# Fitting a helical minibinder to an RsiG-like domain

How does a small protein cover a surface that is oily in one place and charged right beside it? Nonpolar side chains gain from leaving water, whereas charged groups pay for burial unless they find a partner. Our target, an RsiG-like domain-containing protein from Actinomycetes, poses this problem to an 88-residue minibinder.

Target sequence: MIEVRPGGRRRIDRVLSPEYTNEIEHRELRLVRQLRNEAAQEETDLSYLRRMLHARIDIVRAEQRRRHEDGSASVVHELVRILSDNAVGPATGSGRYQTTEPSRAQSHRRHEEALVSDVDLSDVMSLSAEKLDEALRAYTCEEDSVSRRRREVQEVVDRLNAEIARRYREGAASVDELLAAEQDEQ

Starting binder: MSLESLPPAMPYLYSEYQYLRENPDDEDAKENFESLKETYFSMFESLIEFLEGNSFNSSEISIIFILALRLKEIAAFIQSFEERQERQ

Backbone model:
Amino acid sequence: MIEVRPGGRRRIDRVLSPEYTNEIEHRELRLVRQLRNEAAQEETDLSYLRRMLHARIDIVRAEQRRRHEDGSASVVHELVRILSDNAVGPATGSGRYQTTEPSRAQSHRRHEEALVSDVDLSDVMSLSAEKLDEALRAYTCEEDSVSRRRREVQEVVDRLNAEIARRYREGAASVDELLAAEQDEQ
Amino acid sequence: MSLESLPPAMPYLYSEYQYLRENPDDEDAKENFESLKETYFSMFESLIEFLEGNSFNSSEISIIFILALRLKEIAAFIQSFEERQERQ
């Protein structure tokens, strides 16, 4: 599902292009850092998508287990476990729930529907066993594809980080040059 | 709290998430991100407490599955955004 298109304009097509890191040791540090940041953002986006696909797989599997074990209480336990499996740190603010912020919910509702998979999970308990199997297969296939691409992008990021580190270690870039490049990124 | 109070808050939380995802370099992105985390954590805690304290019929379970998926999406985004900030 994530297919790389040679000569394509999408960020993943550029990042995975052989030309992306071509002659990297001869390019100015500012450009090398820009390429690294672009590739790192792609890796982060693929990691997000991978985590989201895992969540969908977990939810489908929880419903399949509920049907075999005949218990809505076990689904609640599974959902609590799935939700609690996050590594999100605590908020730094008041910690109170706030609902008074400006709402763009209606303008974004169509985008929410586009972000949900090709399979509608809005009523998982009503899906046939065949539909659940289809969803599980589709999500698993997509997760495999995303994981492969994420590993490829990780290799590009690692190569770019290694070049930046080489320049710093060997005195190819000064602290002032590194600070100037970071300001351009801000 | 009732299940009905969770769905009205979710569109607001999801809207904050989508805006920040689409505008990560906005001048207010750091402030908006902290607001998103506060709202997410509050909603997460409320949902967990609600799940552990109640029994549900099938239509309520369906709504809970959607809420769980939405919260997992937002959690994944929060993790990505924190990783981006750490690269400074």

The target offers a hydrophobic surface built from I59, V75, V76, L79, V80, I82 and L83, followed by N86 and a loop carrying V88 and P90. A more polar stretch of the target includes Q41, D45, Y48, R51 and R56. The binder meets this site mainly with its second and third helices.

All structures and binding outcomes here are predictions, untested by experiment. Each mutant is made from the working design, initially the starting binder, and its mutations are carried forward only if it improves on that design.

## L51Q+R87S

Once L51Q+R87S is made, the binder is predicted to grip the target more loosely than the working design does. L51, on binder helix 2, rests against target V80, while binder R87 only grazes target Q41 and T44. The mutant has no reliable pose. Placing a polar amide against valine is a plausible cost, although the two mutations are not tested separately.

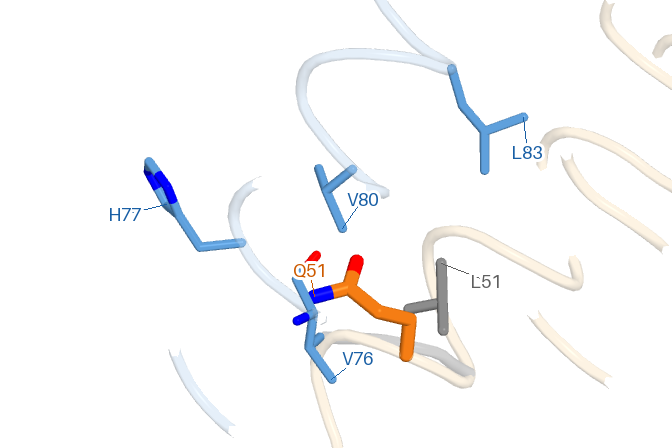
L51Q overlaid on the earlier pose, with the old side chain gray, the new one orange, and target V76, H77, V80 and L83 blue. These views use one predicted model apiece and draw its polar contacts as dashes; a bond that most other predictions lack is treated as absent in the text.

## Q18L+Y40F

According to the prediction, Q18L+Y40F makes the binder worse at holding the target. Binder Q18, on helix 1, has no steady target contact, but Y40, on helix 2, lies against target V88 and hydrogen-bonds to target N86. Phenylalanine keeps the ring and lacks the hydroxyl. That loss may matter, but the mutant cannot be placed confidently, and an effect of Q18L remains possible.

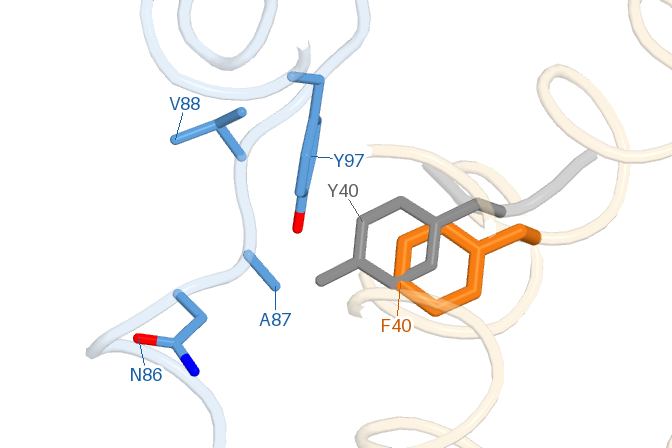
Y40F with target N86, A87, V88 and Y97.

## S58P+A76T

If we introduce S58P+A76T, we can expect looser binding, with no well-defined complex. Both positions lie on binder helix 3, where S58 brushes target M125 and A76 fits against target Y48 and R51. Branched threonine may crowd the space that alanine occupies, while proline restricts the backbone. Either could be responsible.

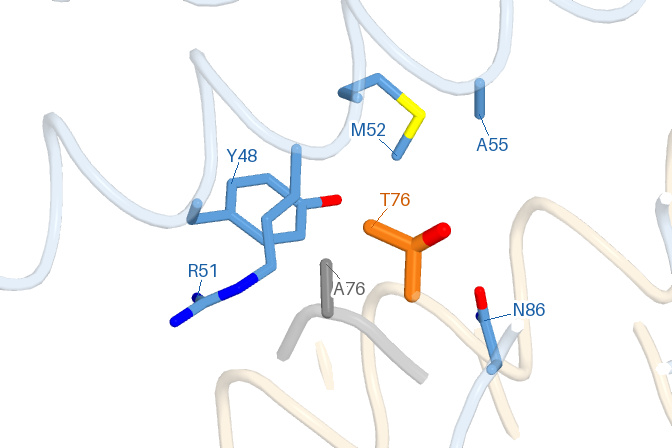
A76T with target Y48, R51, M52, A55 and N86.

## F44A+F65D

With F44A+F65D in place, the modelled grip is looser than that of the working design. Binder F44, on helix 2, covers target L83 and S84, and binder F65, on helix 3, nestles among target I59, E63, V75, L79 and V124. No dependable pose emerges. Alanine presumably leaves a gap, while aspartate would bring a negative charge into largely nonpolar surroundings beside a glutamate.

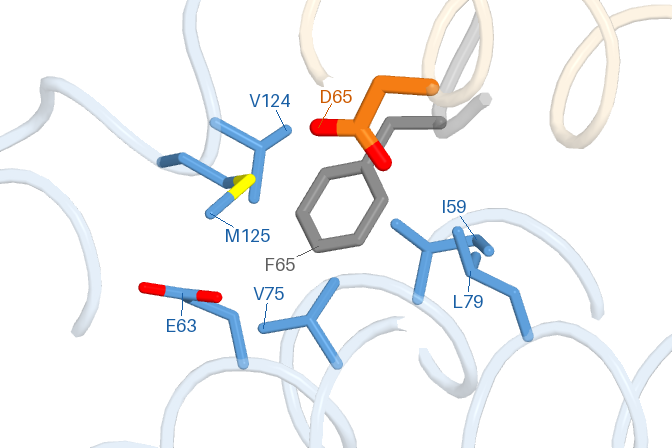
F65D with target I59, E63, V75, L79, V124 and M125.

## Y17W+A68R

The prediction is that Y17W+A68R leaves the binder worse at holding the target. Y17, on binder helix 1, hydrogen-bonds to target Y48, and A68, on helix 3, sits against target L83. The new contacts are uncertain. A long, charged arginine seems poorly suited to this hydrophobic surface, though the bulk of tryptophan may also contribute.

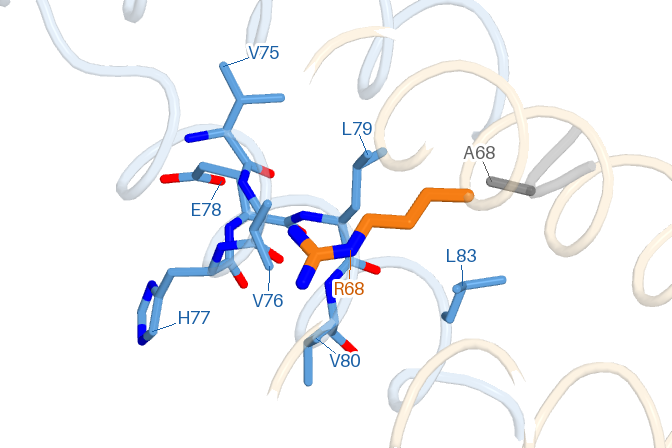
A68R overlaid on the earlier pose, with target residues including V76, L79, V80 and L83.

## Y19W+S35E

Introduce Y19W+S35E, and predicted binding holds about steady, so neither mutation is kept. These positions, on binder helices 1 and 2, make no lasting target contact before or after. As the pose shifts, binder F65 gains contact with target M125 and binder K72 loses a hydrogen bond to target N86, with little apparent net effect.

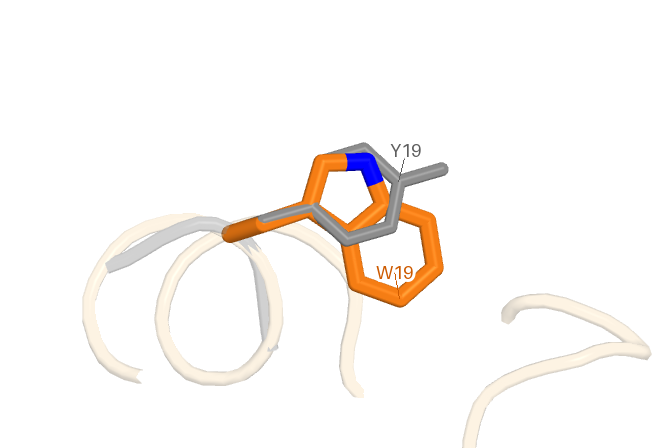
Y19W with the old binder overlaid on the new pose and no target residue close enough to draw.

## E38T

Once E38T is made, the binder is expected to grip about as tightly as the working design, which stays unchanged. Neither glutamate nor threonine at this helix 2 position engages the target steadily, which probably explains why the charge is dispensable. A shift in pose again brings binder F65 against target M125.

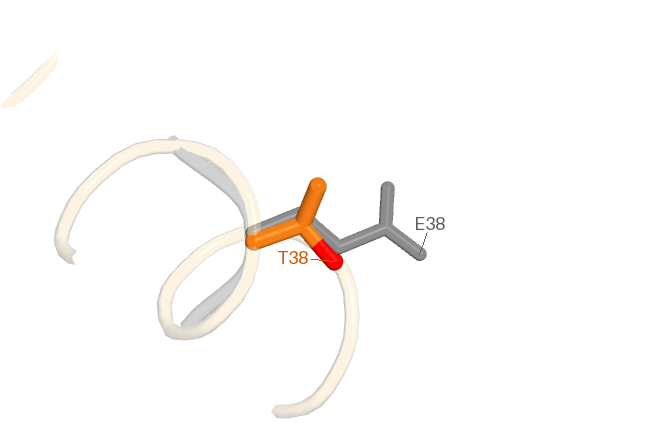
E38T with the old binder overlaid on the new pose and no target residue within drawing range.

## E34R+L69Y

According to the prediction, E34R+L69Y weakens the binder's hold. E34, on binder helix 2, has no regular target partner, and L69, on helix 3, lightly touches target R56 and I59. Such sparse contacts explain little, and the mutant's pose is unresolved. Tyrosine may be too large for the space, or the charge reversal may disturb the binder itself.

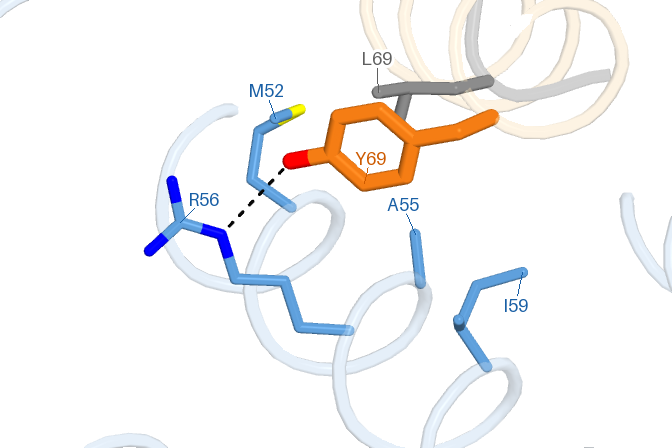
L69Y with target M52, A55, R56 and I59.

## I48F+A75I

If we introduce I48F+A75I, the computed result is looser binding. Binder I48, on helix 2, meets target V80 and L83, while binder A75, on helix 3, lies against target N86. Both replacements add nonpolar bulk, yet no convincing complex forms. A reasonable inference is that at least one of these sites lacks room for it.

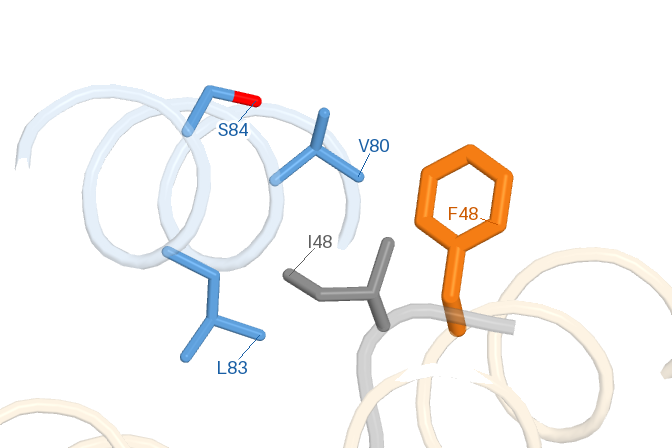
I48F with target V80, L83 and S84.

## R87L

Once R87L is made, the binder is predicted to grip more tightly than the working design does. Near the end of binder helix 3, arginine only skims target Q41 and T44. Leucine instead settles against target A40 as the pose shifts. This single mutation earns the credit, probably because it trades a charge with no firm partner for a nonpolar contact. R87L joins the working design.

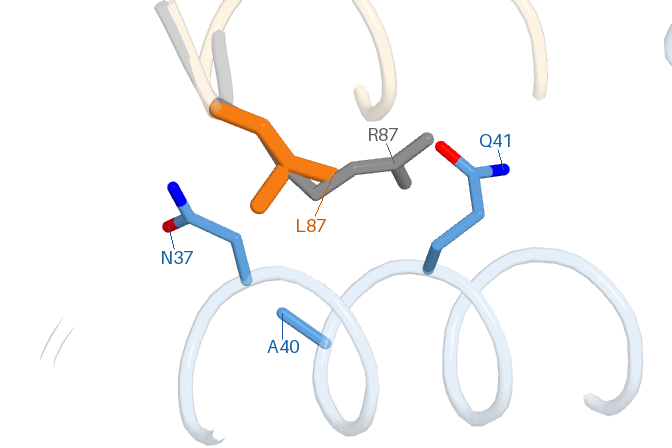
R87L with target N37, A40 and Q41, the old binder overlaid on the new pose.

## A75F+A76D

By the prediction, A75F+A76D makes the binder far worse at holding the target. Binder A75 adjoins target N86, and binder A76 adjoins target Y48 and R51. An aspartate near arginine might seem attractive, but a salt bridge needs space and suitable geometry. No trustworthy pose is found, and, as in the earlier mutants at these alanines, crowding is a likely cause.

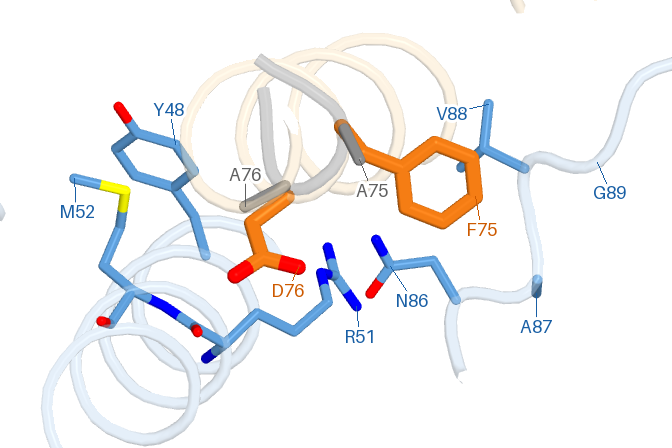
A75F+A76D overlaid on the earlier pose, with target residues including Y48, R51, N86 and V88.

## K37L+Y40S

With K37L+Y40S, we can expect much looser binding. On binder helix 2, K37 scarcely reaches target Y97, whereas Y40 leans on target V88. Serine retains a hydroxyl but cannot match the reach or surface of the ring. Lost packing against the target loop is a plausible explanation, though the mutant's placement is uncertain and K37L may share the blame.

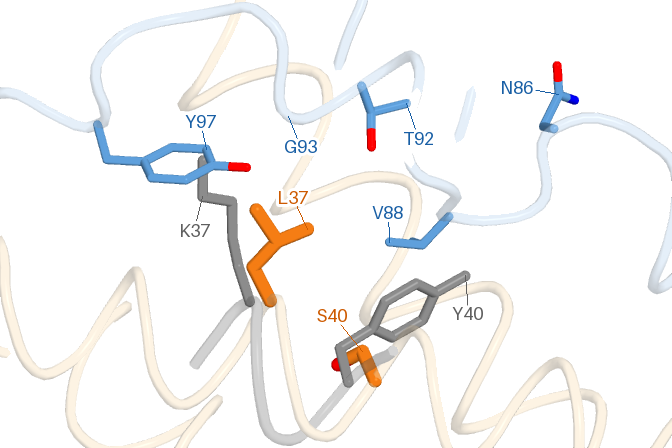
K37L+Y40S with target N86, V88, T92, G93 and Y97.

## A76D+R84H

Once A76D+R84H is made, the predicted grip is far looser than that of the working design, and no clear pose remains. R84, on binder helix 3, contacts target Q41 and forms a salt bridge with target D45, which a shorter, mostly neutral histidine is unlikely to preserve. Aspartate again replaces the alanine facing target Y48 and R51. Its presence in two large losses makes A76D suspect, without isolating its effect.

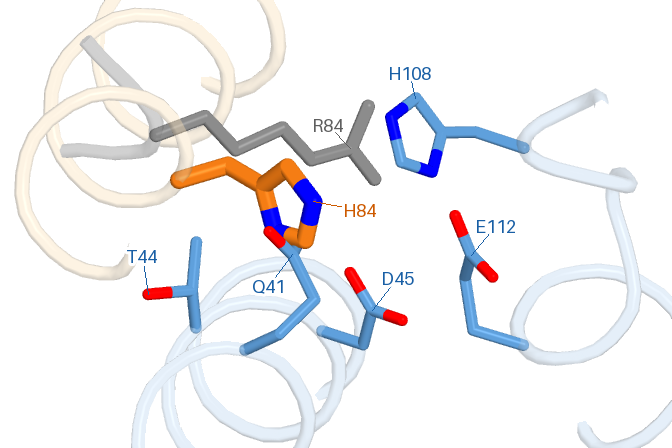
R84H overlaid on the earlier pose, with target Q41, T44, D45, H108 and E112.

## Y17F+Q79K

According to the prediction, Y17F+Q79K makes the binder better at holding the target. Y17F removes the hydrogen bond to target Y48 and leaves no steady contact in its place. On binder helix 3, K79 keeps glutamine's packing against target R51 and V88 but exchanges a hydrogen bond to R51 for one to the backbone of target N86.

The pose also shifts, pressing binder L69 against target A55 and R56 and bringing binder R84 near the like charge of target R11. The new bond and packing may outweigh the costs, although neither mutation can be credited alone. Both are carried forward.

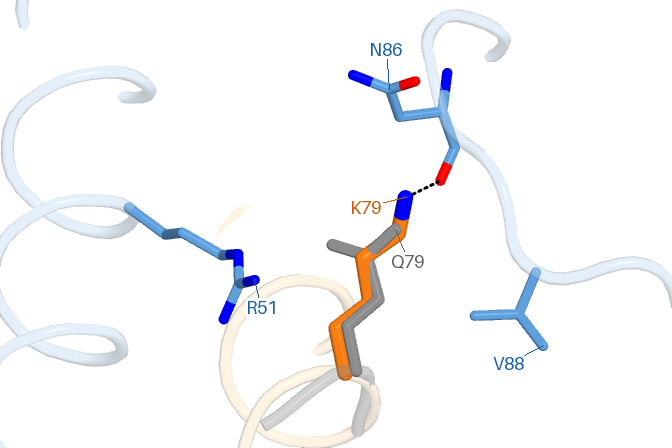
Q79K with target R51, N86 and V88, the old binder overlaid on the new pose.

## K72L+E83V

If we introduce K72L+E83V, we see much tighter predicted binding. On binder helix 3, K72 lies against target A55 and I82 and hydrogen-bonds to the I82 backbone. Leucine gives up that bond, keeps the packing, and also reaches target I59, L83 and N86. Farther along the helix, E83V sacrifices a salt bridge with target R51 for a glancing contact with target T44.

In the shifted pose, binder L47 leaves target L83, and binder R84 is no longer near target R11. Replacing a charge in a hydrophobic pocket with leucine seems the likeliest source of the gain, but the mutations are tested only together. Both enter the working design.

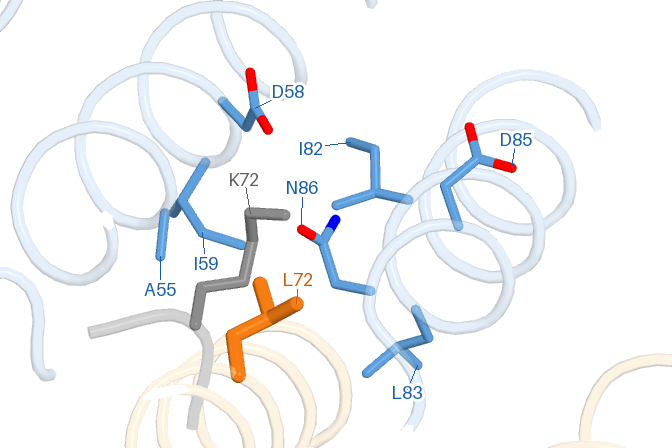
K72L with target residues including A55, I59, I82, L83 and N86.

## A68T+R84L

Once A68T+R84L is made, the binder is expected to grip about as tightly as the working design, so the pair is dropped. Binder T68 keeps alanine's contact with target L83 and adds target I59 and L79, but binder L72 loses its own contact with I59. Binder L84 rests on target Q41 and T44, giving up arginine's hydrogen bond to Q41 and salt bridge with target D45. Gains and losses may cancel, or each may be small.

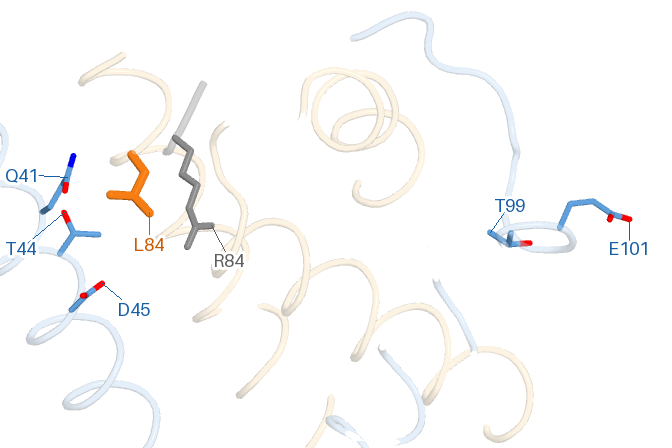
R84L with target Q41, T44, D45, T99 and E101.

## What this target asks of a binder

The best design carries Y17F+K72L+Q79K+E83V+R87L. Its interface is modelled with confidence, and it is predicted to bind far better than the starting binder.

Final binder: MSLESLPPAMPYLYSEFQYLRENPDDEDAKENFESLKETYFSMFESLIEFLEGNSFNSSEISIIFILALRLLEIAAFIKSFEVRQELQ

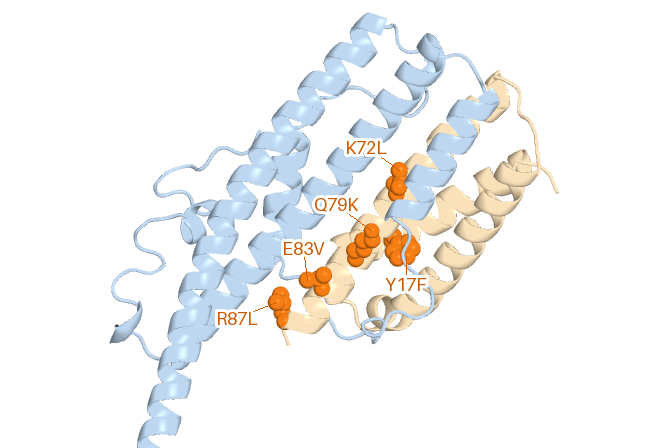
The whole final complex, with the target pale blue, the binder pale orange, and side chains that differ from the start as orange spheres.

The predictions favor a continuous hydrophobic core. Binder F65 lies among target I59, V75, L79 and V124, and binder L72 spans target A55, I59, I82 and L83. From binder helix 2, F44, I48 and L51 cover the target surface around V80 and L83, while Y40 and F41 meet target V88 and P90. Leucine at binder position 87 adds an outlying contact with target A40, and is the only improvement traced to a single mutation.

Around this core, the favored design pairs binder K79 with the backbone of target N86, binder E73 with target R56, and binder S62 with target D123. Some polar links appear negotiable: those from binder positions 17, 72, 83 and 84 are each lost in a mutant predicted to bind about as well or better.

The predictions also favor small side chains where the helices approach closely, with alanine at binder positions 75 and 76 and alanine or perhaps threonine at 68. They argue against charge at binder positions 65, 68 and 76, extra bulk at 48, 69 and 75, a polar residue at 51, and removal of the rings at 40 and 44. Because these warnings come from paired mutations, each remains an inference about the individual position.